# Side-chain substitutions in a minibinder against a Nitrososphaerota NADH dehydrogenase

A phenylalanine projects from a helix of the target, an NADH dehydrogenase from Nitrososphaerota, placing an aromatic ring among aliphatic and acidic side chains near the edge of a β-sheet. A 67-residue minibinder is modelled against this site. All structures and binding effects described here are computed; none is measured.

Target sequence, possibly a single domain: MSTKREDILDVAYFIRDELGYDHAESVAGVDYPDSKEIEIVYHLSSYTDEQKESQILSLATRVPREDIPHPGKDRSRTPTLRDVFYSVEFHERECFEMFGVYFEGHPDNRRLLLPEDWADIPPFRKDFKIKGR

Starting binder sequence: DIRRVLRFVFRRYRRLRRQGFSFRDIFRIIREELRRDGDFDDFFIYVYDGDNVFIFRYGNIYIVFRQ

Structure prediction before any mutation:
């Protein structure tokens, strides 16, 4: 059974509203070329629940990996969680730019670090040719 | 639908935790209850021994939490 696009939003709101994890510490992208997936991982914590102050909860989603990405027009996409966890806005832009995952509804789906006319594969993908990655 | 499952899982977790059940026993109990309900066939719970790490998985989405 395939997951509906809105399911990640339902999960994120549940984690925030019912579990009390109201802050995103970081967002990480992971490239899995062998399984043709990109993973987006949100590391969540609580500012408002002192009993959870040292607890981190990770919310992850895997989206299809396109060998030649067309952000906004291909299957490498997931809804933005910016309205749920406002601190993810910049990190999601970074993941969009470096992994080619489009965050639906993000207020600024523009490249931040790469030239506007970049045509090469996203630079954090494992088949990109920069050594040291 | 996904919210109904999550609410079930975490309500049971909190209740059993207050009753003093171990972390591993709580998720064994919850997994068995999910198995009995056919509407939850797409939900999986994995337990990592020694680290008190649970992974709740639904399709391409997963939640990892540790005690």
């Amino acid at each position: 059974m395939s997951t509906k696009r809105e399911d990640i939003l339902d999960v994120a709101y549940f984690i925030r509203d019912e579990l009390g994890y109201d802050h995103a510490e970081s967002v990480a992208g992971v490239d899995y070329p062998d399984s043709k997936e990109i993973e987006i991982v949100y590391h969540l914590s609580s500012y408002t629940d002192e009993q959870k102050e040292s607890q981190i909860l990770s919310l992850a989603t895997r989206v299809p990996r396109e060998d030649i990405p067309h952000p906004g027009k291909d299957r490498s996409r997931t809804p933005t969680l910016r309205d749920v966890f406002y601190s993810v806005e910049f990190h999601e832009r970074e993941c969009f730019e470096m992994f080619g995952v489009y965050f639906e509804g993000h207020p600024d789906n523009r490249r931040l670090l790469l030239p506007e006319d970049w045509a090469d594969i996203p630079p954090f993908r494992k088949d990109f040719k920069i050594k040291g990655r | 639908d996904i919210r109904r499952v999550l609410r079930f899982v975490f309500r049971r977790y909190r209740r059993l935790r207050r009753q003093g059940f171990s972390f591993r026993d709580i998720f064994r109990i919850i997994r068995e209850e999910l198995r009995r309900d056919g509407d939850f066939d797409d939900f999986f719970i994995y337990v990592y021994d020694g680290d008190n790490v649970f992974i709740f998985r639904y399709g391409n989405i997963y939640i990892v939490f540790r005690q």

The binder's first helix sets I2, L6 and F10 against target V11, F14 and L19, while its R3 and R7 pair with target D10 and E18. Its third strand runs alongside the target's strand, joined by backbone hydrogen bonds. Each round modifies the working design, the best one so far.

## Round 1: F10A, N60D, Y62L

With F10A, N60D and Y62L, predicted affinity worsens, and the starting design stays. No reliable bound arrangement emerges, so new contacts cannot be read. Plausible costs include removing the rings that meet target F14, L19 and E39, and replacing an amide that hydrogen-bonds to target T3, T61 and R62.

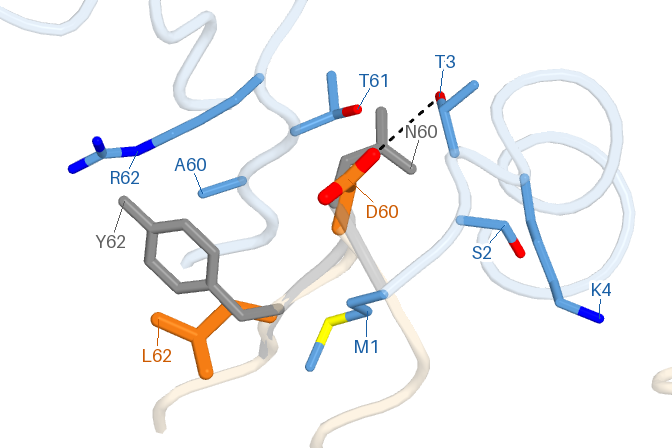
Binder N60D and Y62L near target T3, A60, T61 and R62, with old side chains gray, new ones orange and target residues blue. Here and below, any dashes link polar atoms that lie close in one sampled model; some don't hold up in repeat predictions, and the text doesn't count them.

## Round 2: Y62R

Introducing Y62R leaves predicted affinity about unchanged, and it is not adopted. Arginine replaces tyrosine's hydrogen bond to target E39 with a salt bridge and keeps the backbone bond to target A60. Reduced packing, and the loss of binder R3's salt bridge with target D10, may offset the new attraction.

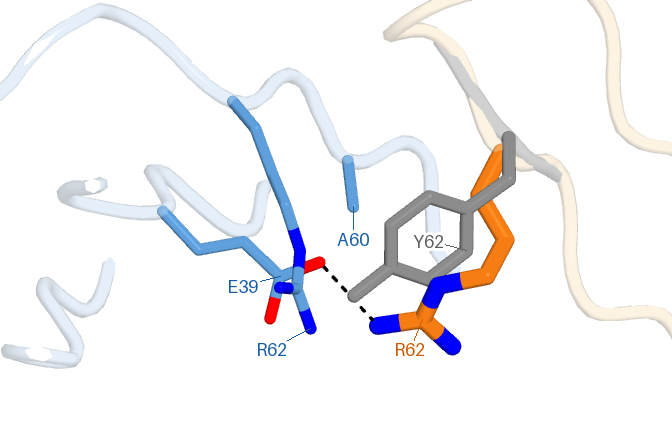
Binder Y62R beside target E39, A60 and R62.

## Round 3: V64T

If V64T were made, binding would be expected to improve, so it enters the working design. Threonine keeps the backbone bond to target S58 but loses valine's packing there. Further along, binder R66 gains a backbone bond and contact with target I56. Threonine, β-branched like valine but polar, may preserve the strand while better suiting a neighbouring serine.

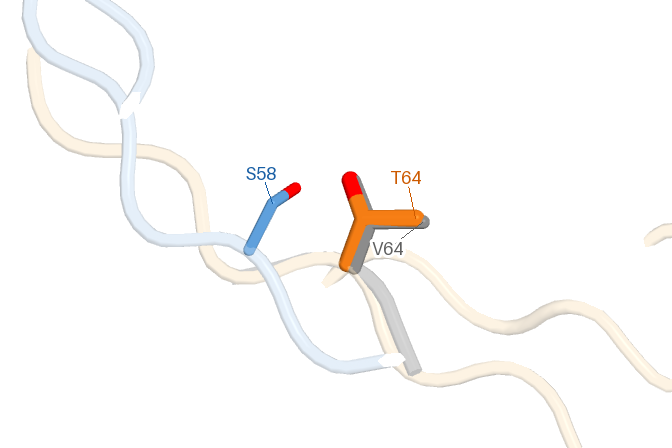
Binder V64T opposite target S58.

## Round 4: R3L, F44K, Y62R

The binder is altered by R3L, F44K and Y62R. Its modelled grip tightens, and all three are kept. Binder L3 extends its reach from target D10 to the hydrophobic V11 and F14, binder R62 forms a salt bridge with target E39, and position 44 makes no lasting contact. Since Y62R alone is neutral in round 2, the leucine is a plausible contributor, although it is not tested separately.

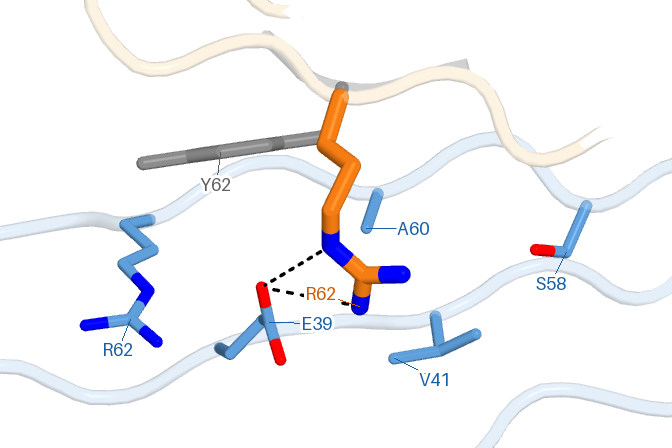
Binder Y62R with target E39, V41, S58, A60 and R62.

## Round 5: R7S, R62S, F65T

With R7S, R62S and F65T, computed affinity worsens, and the set is discarded. The serines give up salt bridges with target E18 and E39, threonine loses the ring's contact with target Q55 and L57, and binder R66 loses its backbone bond to target I56. These short polar side chains probably cannot reach the former partners.

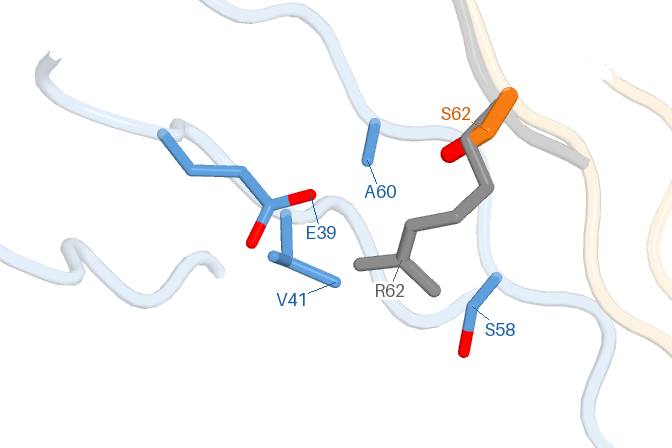
Binder R62S with target E39, V41, S58 and A60.

## Round 6: R66Q

Introducing R66Q makes little difference to predicted affinity, and arginine stays. Glutamine retains both the backbone bond and the contact with target I56, suggesting that this position does not need a positive charge.

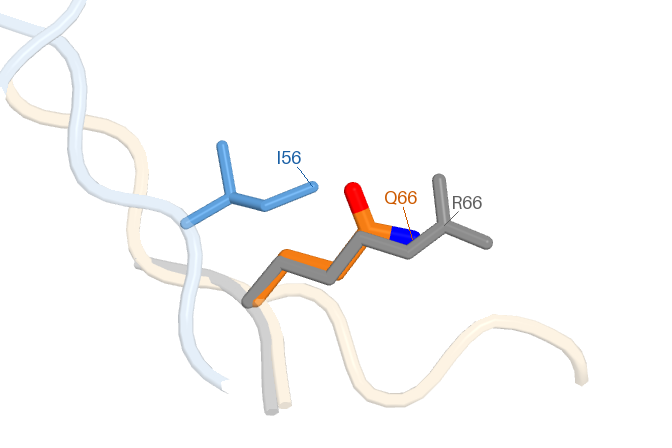
Binder R66Q beside target I56.

## Round 7: R7N, R62I, F65S

Were R7N, R62I and F65S made, binding would be expected to suffer, so the working design stands. Binder N7 still meets target F14, but the salt bridges with target E18 and E39 disappear, and binder S65 finds no steady partner. The backbone bond to target I56 is lost again, hinting that a hydrophobic residue at binder position 65 helps seat the strand's end.

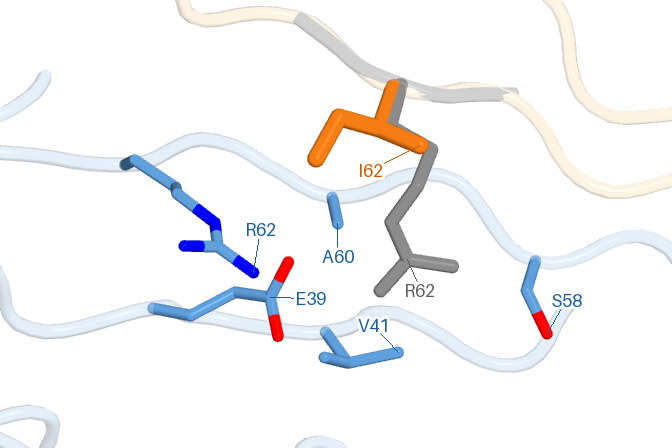
Binder R62I with target E39, V41, S58, A60 and R62.

## Round 8: I63Y

The binder is altered by I63Y. Its predicted grip loosens greatly, and the substitution is rejected. Isoleucine nestles against target V11 and L57, between helix and strand, whereas the tyrosine variant cannot be placed with confidence. A bulky ring bearing a hydroxyl probably fits poorly in this hydrophobic groove.

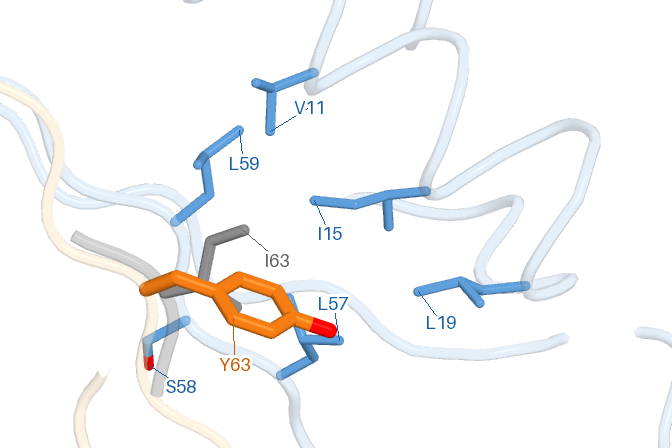
Binder I63Y among target V11, I15, L19, L57, S58 and L59.

## Round 9: I63T

With I63T, predicted affinity worsens sharply, and isoleucine stays. Threonine still touches target L57 but no longer V11; binder F65 also loses target Q55 and L57. Because threonine preserves β-branching, the result suggests that strand preference is insufficient here, and that the groove needs nonpolar bulk of suitable size.

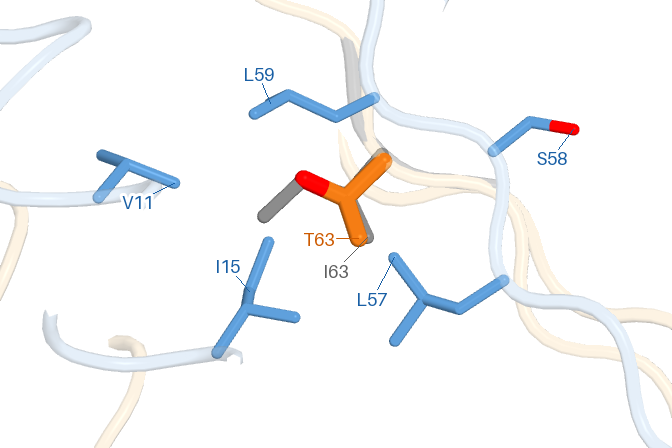
Binder I63T among target V11, I15, L57, S58 and L59.

## Round 10: F10Y, N60T, Q67M

Introducing F10Y, N60T and Q67M decreases modelled affinity, and none is kept. Binder Y10 retains target L19 but loses F14. Binder T60 preserves backbone pairing with target R62 but lacks asparagine's other hydrogen bonds, including those to target T3 and T61, while M67 only grazes target Q55. Any of these losses could contribute.

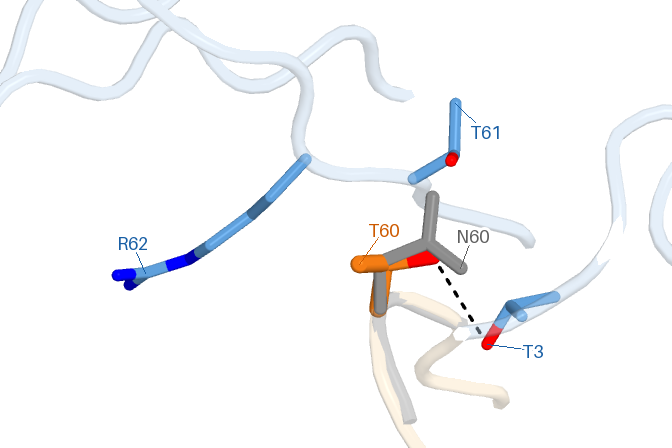
Binder N60T beside target T3, T61 and R62.

## Round 11: R57F, G59S, N60T, R62Y

If R57F, G59S, N60T and R62Y were made, binding would be severely compromised according to the prediction, so they are set aside. R57F removes a positive charge near target R62, and binder S59 meets target K4. However, binder T60 again lacks asparagine's hydrogen-bond network, and Y62 exchanges the salt bridge with target E39 for a hydrogen bond and packing. The contacts do not clearly explain so large a decline.

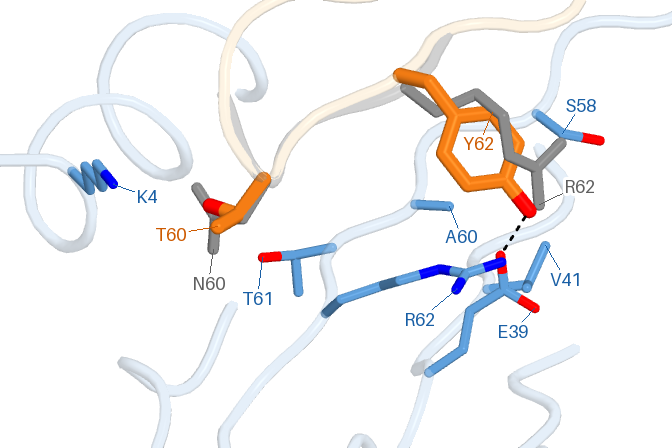
Binder R62Y and N60T near target K4, E39, A60, T61 and R62.

## Round 12: F10L, R62T, T64L, R66N

The binder is altered by F10L, R62T, T64L and R66N. Its computed grip loosens, and the set is dropped. Binder L10 still meets target F14 and L19, and L64 keeps the backbone bond to target S58. The clearer losses are the salt bridge with target E39, presumably because threonine is uncharged, and position 66's backbone bond to target I56.

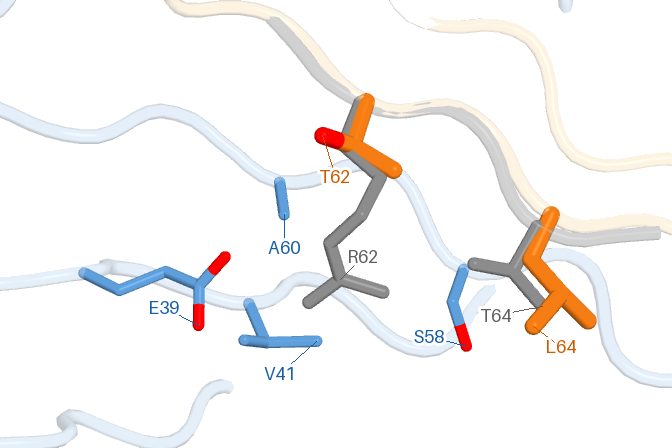
Binder R62T and T64L with target E39, V41, S58 and A60.

## Round 13: L6A, F27R, Q67N

With L6A, F27R and Q67N, predicted affinity improves, and all three join the working design. Binder A6 keeps target F14 but loses V11, N67 lets go of target Q55, and position 27 has no stable contact. The gains lie elsewhere: binder R11 forms a salt bridge with target E18, binder R14 bonds to that glutamate's backbone, and binder I2 reaches target D7. The helix may be settling differently, though no single substitution can be credited.

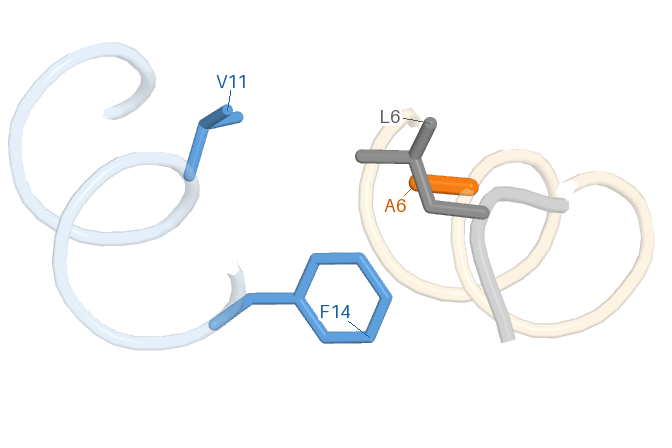
Binder L6A beside target V11 and F14.

## Round 14: R18Y

Introducing R18Y leaves computed affinity much the same, and it is not carried forward. A salt bridge with target E53 gives way to a glancing contact with target Q51, suggesting that this peripheral charge pair adds little.

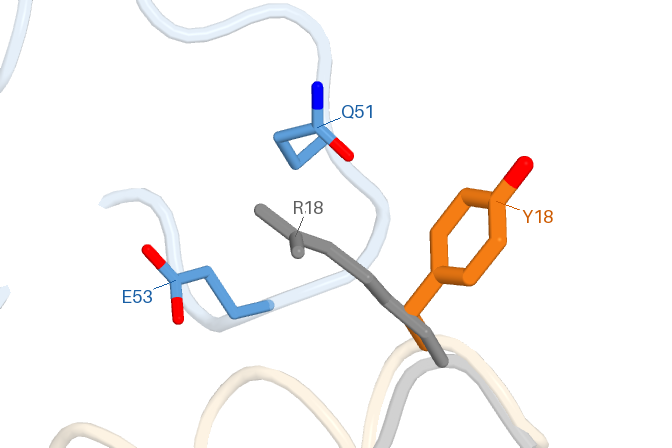
Binder R18Y near target Q51 and E53.

## Round 15: I30V, D49A, G59D, F65I

Were I30V, D49A, G59D and F65I made, binding would be expected to improve, and the working design takes all four. Binder positions 30 and 49 make no steady contact. Binder D59 rests against target K4, a favourable charge match, although no salt bridge appears. Binder I65 keeps hydrophobic contact with target L57 and meets Q55, while binder R66 forms its backbone bond to target I56. These gains may outweigh the loss of binder R7's salt bridge with target E18 and N60's hydrogen bond to target T3.

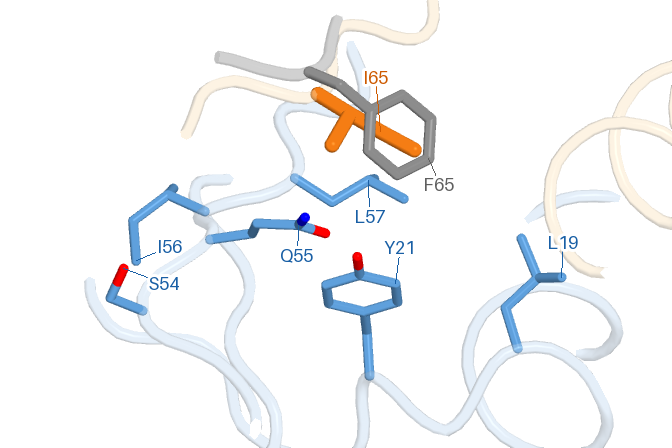
Binder F65I among target L19, Y21, S54, Q55, I56 and L57.

## Round 16: F10Y, I63F, I65L, R66E

The binder is altered by F10Y, I63F, I65L and R66E. Its predicted grip loosens greatly, and the set is rejected. No dependable complex is available to inspect. Phenylalanine may crowd the groove at target I15 and L57, echoing I63Y, but the other substitutions could share responsibility.

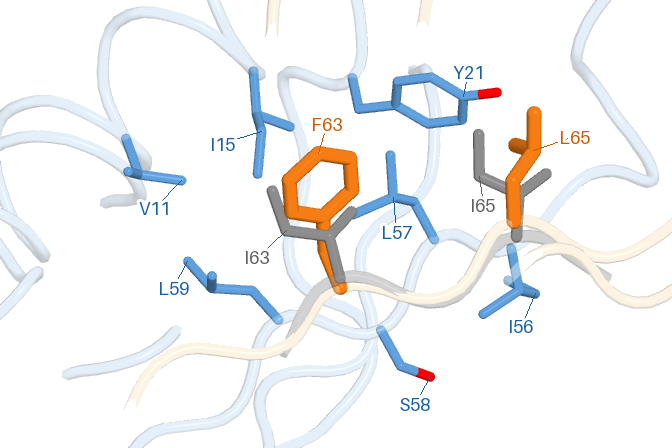
Binder I63F and I65L near target V11, I15, Y21, I56 and L57.

## Round 17: I2N, N60D, I65L

With I2N, N60D and I65L, modelled affinity worsens sharply, and the working design stands. The binder's placement is again uncertain. I2N makes a side chain facing target V11 polar, N60D removes a hydrogen-bond donor near target T61, and I65L removes β-branching beside target L57; their effects cannot be separated.

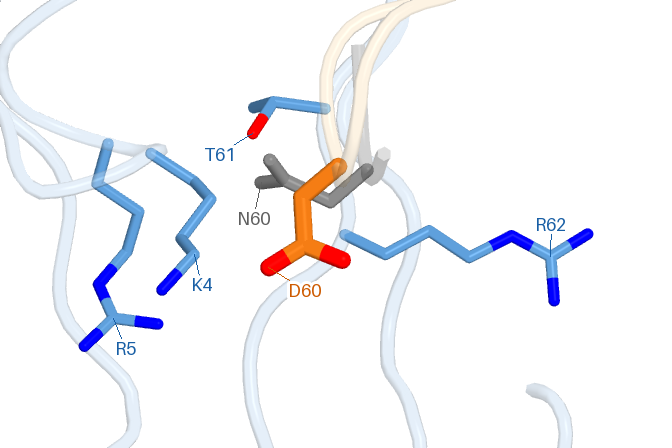
Binder N60D near target K4, R5, T61 and R62.

## The resulting design and the target's preferences

The best design is that of round 15, predicted to bind far better than the start and modelled with a confident interface. It carries R3L, L6A, F27R, I30V, F44K, D49A, G59D, Y62R, V64T, F65I and Q67N.

Final binder sequence: DILRVARFVFRRYRRLRRQGFSFRDIRRIVREELRRDGDFDDFKIYVYAGDNVFIFRYDNIRITIRN

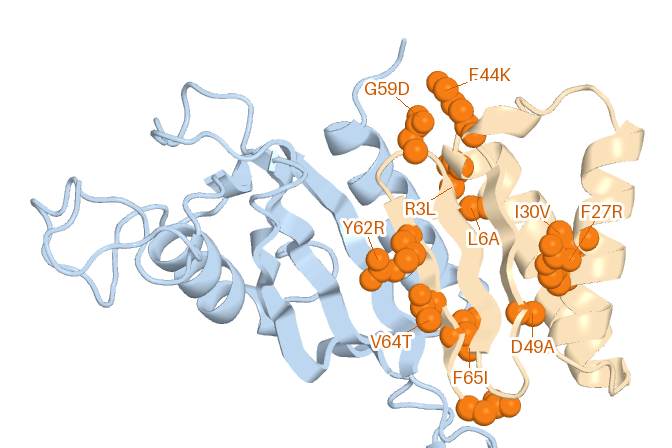
The final complex, with the target pale blue, the binder pale orange and side chains that differ from the start as orange spheres.

The predictions favour a binder that extends the target's sheet, pairing the backbone of positions 60, 62, 64 and 66 with target R62, A60, S58 and I56. Single substitutions give the firmest guidance: isoleucine at binder position 63 for the hydrophobic groove, threonine over valine at 64, and either arginine or glutamine at 66. Combined substitutions suggest asparagine at 60 for its hydrogen bonds and isoleucine or phenylalanine at 65 against target L57. Position 62 appears to suit a side chain that can bond to target E39, either arginine or tyrosine.

On the binder's helix, the favoured arrangement sets hydrophobic I2, L3 and F10 over target V11, F14 and L19, with arginine near target E18. The predictions argue most strongly against tyrosine or threonine at binder position 63. More tentatively, because the substitutions come in groups, they disfavour aspartate or threonine at 60, shorter side chains at 62, small polar residues or leucine at 65, and replacing binder F10.